# A nanobody against a peptidase M23 domain

The target is a peptidase M23 domain-containing protein from uncultured Candidatus Thioglobus sp.: MSGKIVKNFSKNHLGLTFKTQSGQSVRAIRDGKVVYSGDKMKSHGKMIIIKHPLGFYSSYTQNQILKVTDGDEVSKGQIIAVTGKTPFYFEMKKFSSPINPLKYLK

The binder is a nanobody, which starts as: QVQLQESGGGLVQPGGSLRLSCAASGFTVETAVMGWFRQAPGKEREFVAASASLIKETNYADSVKGRFTISTDNAKNTVYLQMNSLNSGDTAVYYCAATRDLWGNYGDEKKYDYWGQGTQVTVSS

The site combines target strand residues, including V35, Y36, I49, Y57, E91 and K93, with loop residues such as L14, K40, M41 and S96. Numbering is sequential along each chain, without an antibody scheme.

All structures and binding outcomes here come from computation, and none from experiment. Each mutant is made from the working design, the best so far, and replaces it only by coming out ahead. Edits always refer to the nanobody.

## CDR2 and the nonpolar patch

The first mutant is L54F+G104S. In CDR2, L54 rests on target Y36 and M41, while G104 in CDR3 forms a backbone hydrogen bond with target S96. Computed binding goes down, and no reliable pose emerges. Either larger side chain may crowd its surroundings.

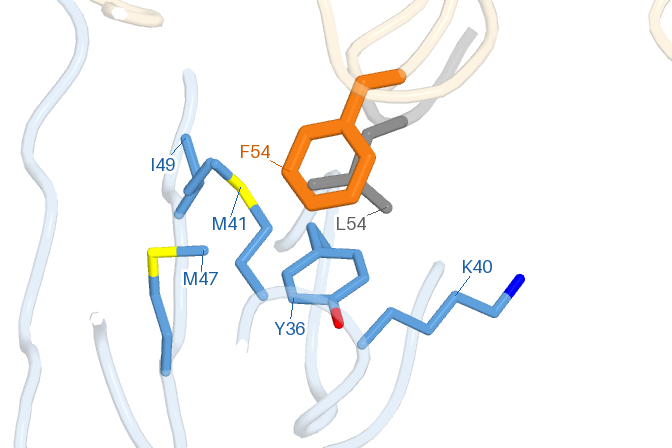
L54F near target Y36, M41 and I49, with the old side chain gray, the new one orange and target residues blue. In every panel, a dashed line is a polar contact in that particular model; the text follows the consensus of the predictions, so the two can differ.

L54Y+I55V+L102M changes three nonpolar contacts: L54 with target Y36 and M41, I55 with V35 and I49, and CDR3's L102 with M41. It comes out behind in the prediction, with its placement uncertain. Tyrosine adds bulk and valine shortens reach, either of which could spoil the fit.

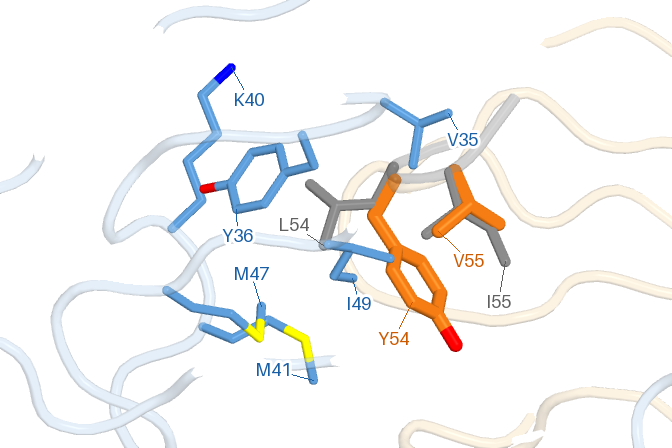
L54Y+I55V, laid onto the earlier design's pose, near target V35, Y36, M41 and I49.

L54M+E57M replaces the same leucine and a CDR2 glutamate lying against target Y57. Computed binding falls, without a dependable pose. Methionine keeps position 54 nonpolar, so the cost may lie in its shape or in the lost charge at 57.

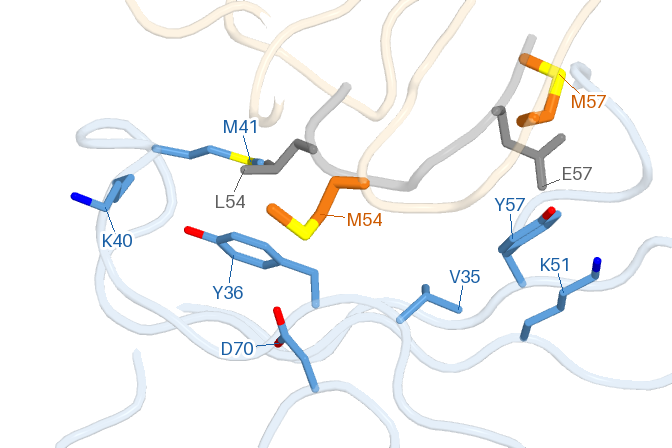
L54M+E57M near target Y36, M41 and Y57.

## The rim at target S96

N105D puts a charge on a CDR3 residue that only grazes target S96. Computed binding is about unchanged. Aspartate grazes S96 too, and binder W103 loses its hydrogen bond to target E91, which suggests that this bond contributes little.

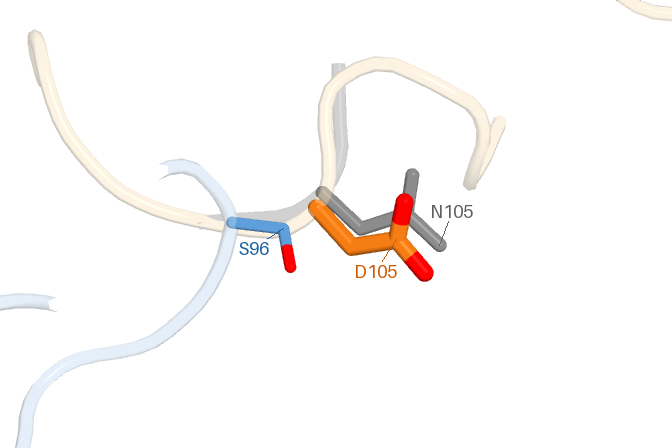
N105D beside target S96.

N105E+E109A alters that asparagine and a CDR3 glutamate with no lasting target contact. The prediction comes out roughly level. E105 forms a backbone hydrogen bond with target S96, and A109 makes no steady contact. Both side chains seem peripheral, and the starting sequence remains the working design.

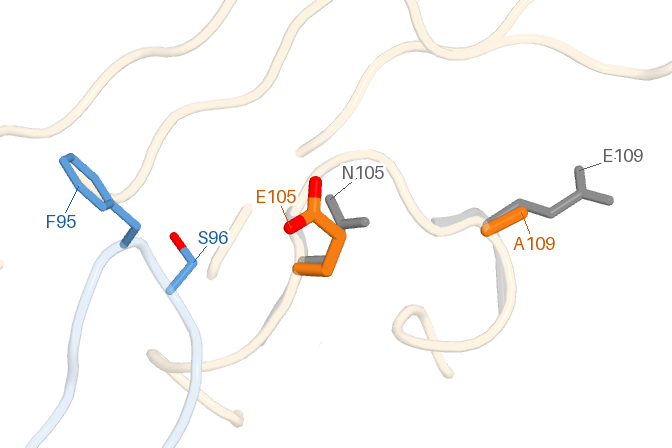
N105E+E109A with target F95 and S96.

## Around target V35, K40 and M41

L54D+K56R changes the leucine on target Y36 and M41, along with a CDR2 lysine that hydrogen-bonds to the backbone of target V35 and forms a salt bridge with D70. Computed binding goes down, and the pose becomes unreliable. Arginine preserves the charge, so the likelier problem is a carboxylate against a nonpolar surface.

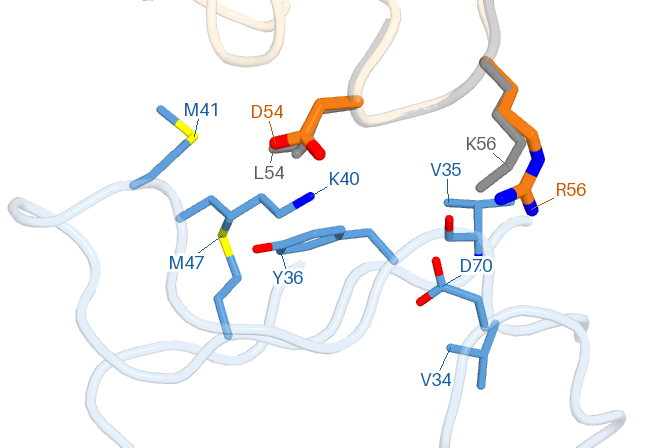
L54D+K56R, laid onto the earlier design's pose, near target V35, Y36, M41 and D70.

In T31D+K56Y+L102K, the same lysine is replaced together with CDR1's T31, which touches target K40 and M41, and L102, which also touches M41. This mutant falls behind in the prediction and has no convincing pose. Two charges beside methionine could be costly, as could losing the salt bridge.

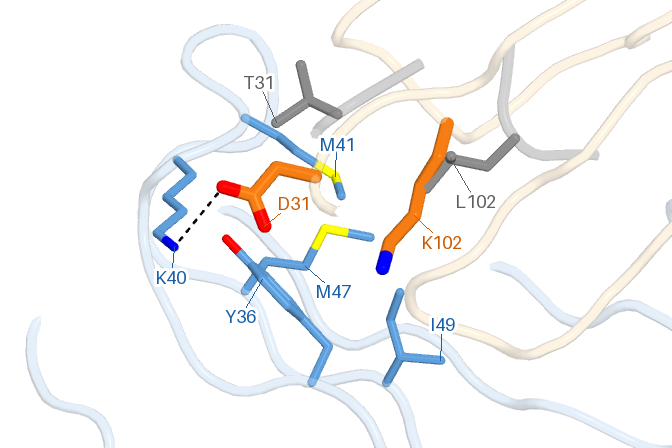
L102K+T31D near target Y36, K40 and M41.

T31S removes just a methyl group from the threonine against target K40 and M41. Computed binding drops, leaving the pose in doubt. Because the edit stands alone, it suggests that the methyl matters, perhaps by covering M41 and the hydrocarbon stem of K40.

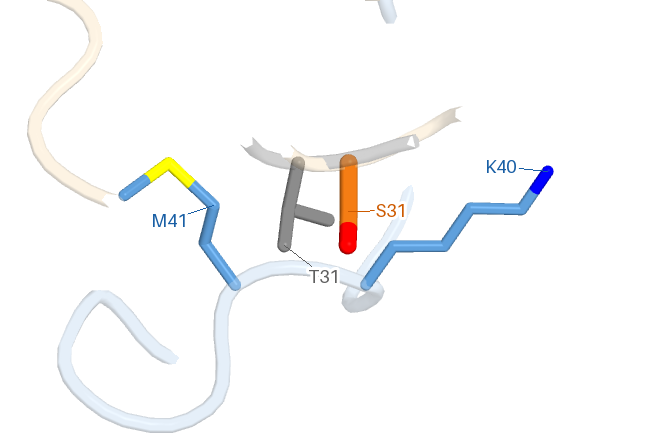
T31S beside target K40 and M41.

## The strand face and its borders

The next mutant is E57D+W103F+Y106W. Binder E57 lies against target Y57. In CDR3, W103 contacts target Y57 and K93 and hydrogen-bonds to E91, while Y106 has no steady partner.

Computed binding goes up, and this becomes the working design. D57 keeps touching target Y57, adds a hydrogen bond to it and forms a salt bridge with K93. F103 lies across target I49, Y57, S58, S59, E91, M92 and K93. W106 rests on target S96, with a hydrogen bond between their backbones.

The smaller ring at 103 plausibly seats more fully on the strands, though all three edits add contacts and none can be credited alone. The gain comes despite binder K56 losing its hydrogen bond to target V35 and binder D101 nearing the like-charged target E91.

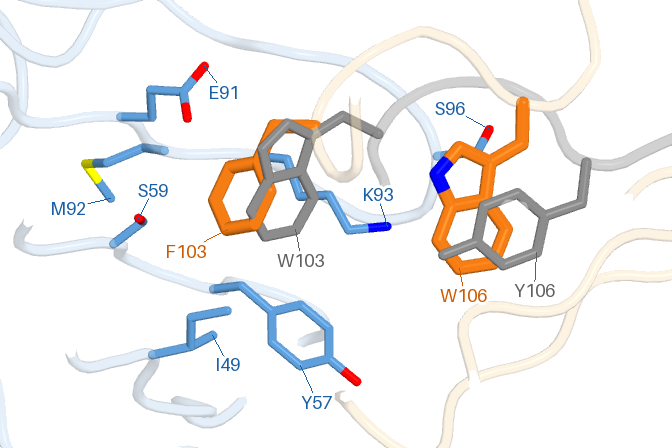
W103F+Y106W among target I49, Y57, E91, K93 and S96.

G104V adds a branched side chain where glycine now only brushes target S96 and P98. It comes out ahead in the prediction and is carried forward. Valine lightly touches target L14, S96, S97 and P98, while binder F103 loses contact with S58. Such faint contacts explain little, but valine may stiffen the loop or begin to cover L14.

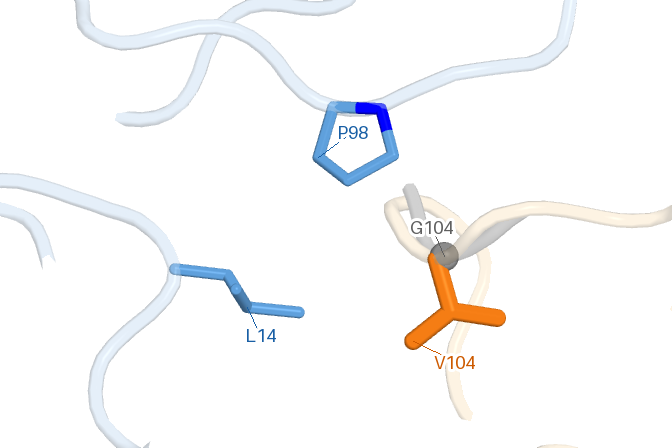
G104V near target L14 and P98.

L54V+F103K+V104F edits the leucine on target Y36 and M41, the ring spanning the strands, and the valine near target L14. Computed binding goes down sharply, with no trustworthy pose. Lysine in place of a broad ring, close to target K93, is a plausible cause, although the other size changes may contribute.

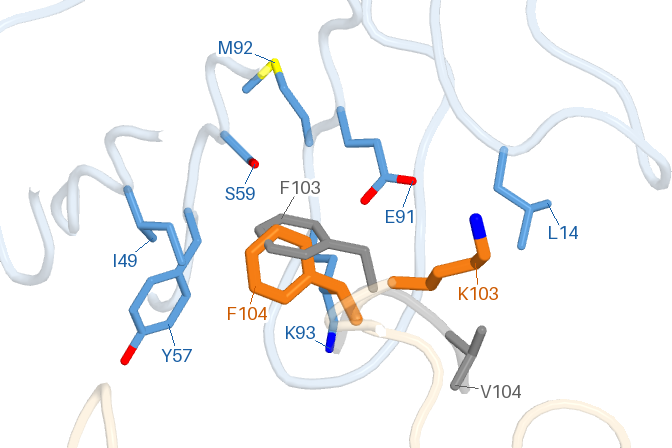
F103K+V104F near target L14, Y57, E91 and K93.

D57V+L102P+F103E replaces the aspartate paired with target Y57 and K93, the leucine on M41, and the same ring. It comes out far behind in the prediction, and its placement is unresolved. Valine cannot form a salt bridge, proline may distort the loop, and glutamate would bring negative charge toward target E91.

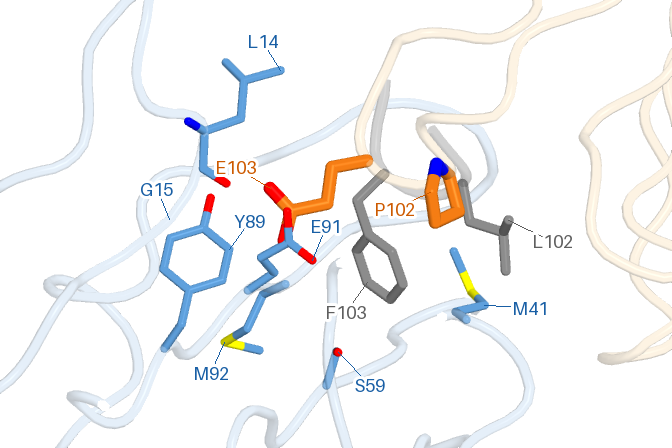
F103E+L102P, laid onto the earlier design's pose, near target M41, S59, E91 and M92.

L54F+I55T changes the leucine on target Y36 and M41 and the isoleucine now touching V35, I49 and Y57. Computed binding falls steeply, again without a credible pose. The ring may fit poorly, and threonine offers less nonpolar surface. Every replacement of L54 comes with other edits, so its importance remains an inference.

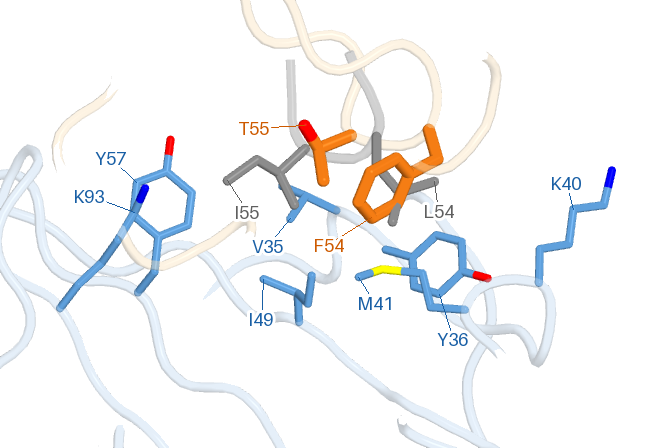
L54F+I55T near target V35, Y36, M41, I49 and Y57.

## CDR3 from target M41 to L14

L102M+K111S replaces the leucine against target M41 and a CDR3 lysine with no persistent target contact. Computed binding goes up greatly, making this the working design. M102 still touches M41 and S111 has no steady partner, so their contacts do not explain the gain. Flexible methionine may fit more closely, or serine may alter the loop. L102M also appears in an earlier mutant that falls behind, where the CDR2 edits could mask a benefit.

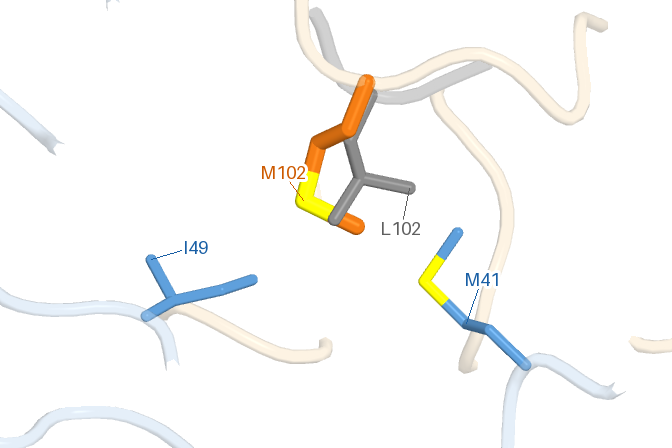
L102M near target M41 and I49.

F103M exchanges only the ring lying across target I49, Y57 and their neighbours on the strands. The mutant lands far behind in the prediction, with no well-defined pose. Nonpolar character alone seems insufficient here, and a flat, rigid ring probably matters.

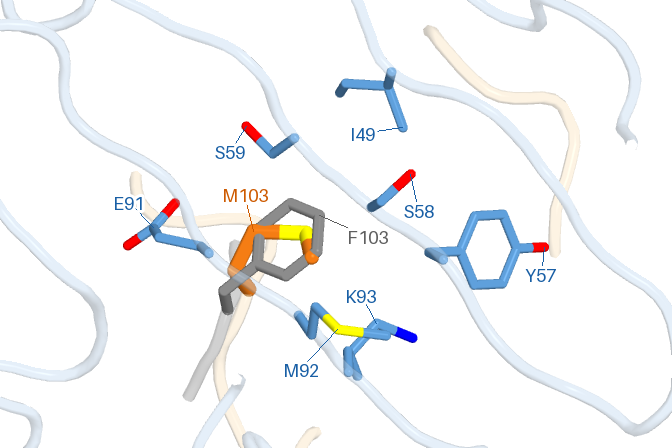
F103M among target I49, Y57, S59, E91 and K93.

M102L+F103W+V104G restores three starting residues, replacing the methionine on target M41, the phenylalanine on the strands and the valine that now rests on target L14. Computed binding goes down by a wide margin.

L102 keeps the M41 contact. W103 hydrogen-bonds to target E91 but misses S58 and M92, and G104 leaves L14, merely skimming S96, S97 and P98. Binder D57 recovers a hydrogen bond to target Y57, while binder N59 no longer rests on S96. The added hydrogen bonds apparently cannot offset poorer packing, though the three edits cannot be separated.

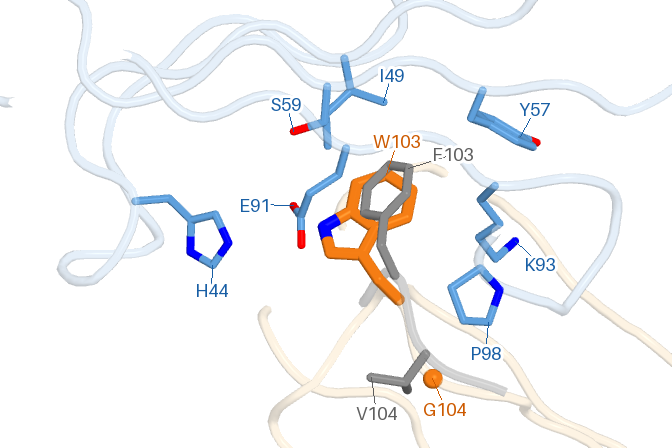
F103W+V104G near target I49, Y57, E91, K93 and P98.

## The assembled interface

The best design overall carries E57D+L102M+W103F+G104V+Y106W+K111S. It comes out far ahead of the start in the prediction, with a confidently modelled interface.

Its sequence is: QVQLQESGGGLVQPGGSLRLSCAASGFTVETAVMGWFRQAPGKEREFVAASASLIKDTNYADSVKGRFTISTDNAKNTVYLQMNSLNSGDTAVYYCAATRDMFVNWGDEKSYDYWGQGTQVTVSS

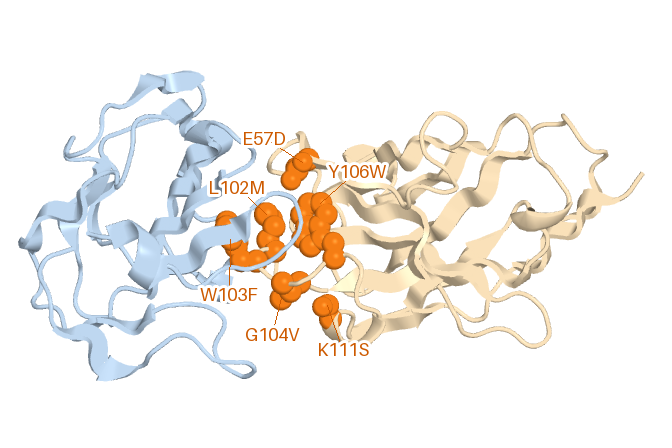
The final complex, with the target pale blue, the binder pale orange and side chains that differ from the start as orange spheres.

The predictions favor broad, well-shaped nonpolar contact with this target. Binder F103 supplies a compact aromatic ring across the strands, flanked by flexible M102 on target M41 and branched V104 on L14. Binder L54 and I55 cover the patch from target V35 and Y36 to I49, and T31 seems to need its methyl beside K40 and M41.

Around this core, the favored design pairs acidic E30 and D57 with target K40 and K93, while binder N59 and W106 hydrogen-bond to and rest against S96. Position 105 accepts acidic side chains without a predicted gain.

The predictions argue most directly against serine at binder position 31 and methionine at 103. Less certainly, since the evidence comes from combined edits, they disfavor replacing L54, shortening I55, putting charges at 31, 54, 102 or 103, and trading the fit of F103 for a hydrogen bond to target E91.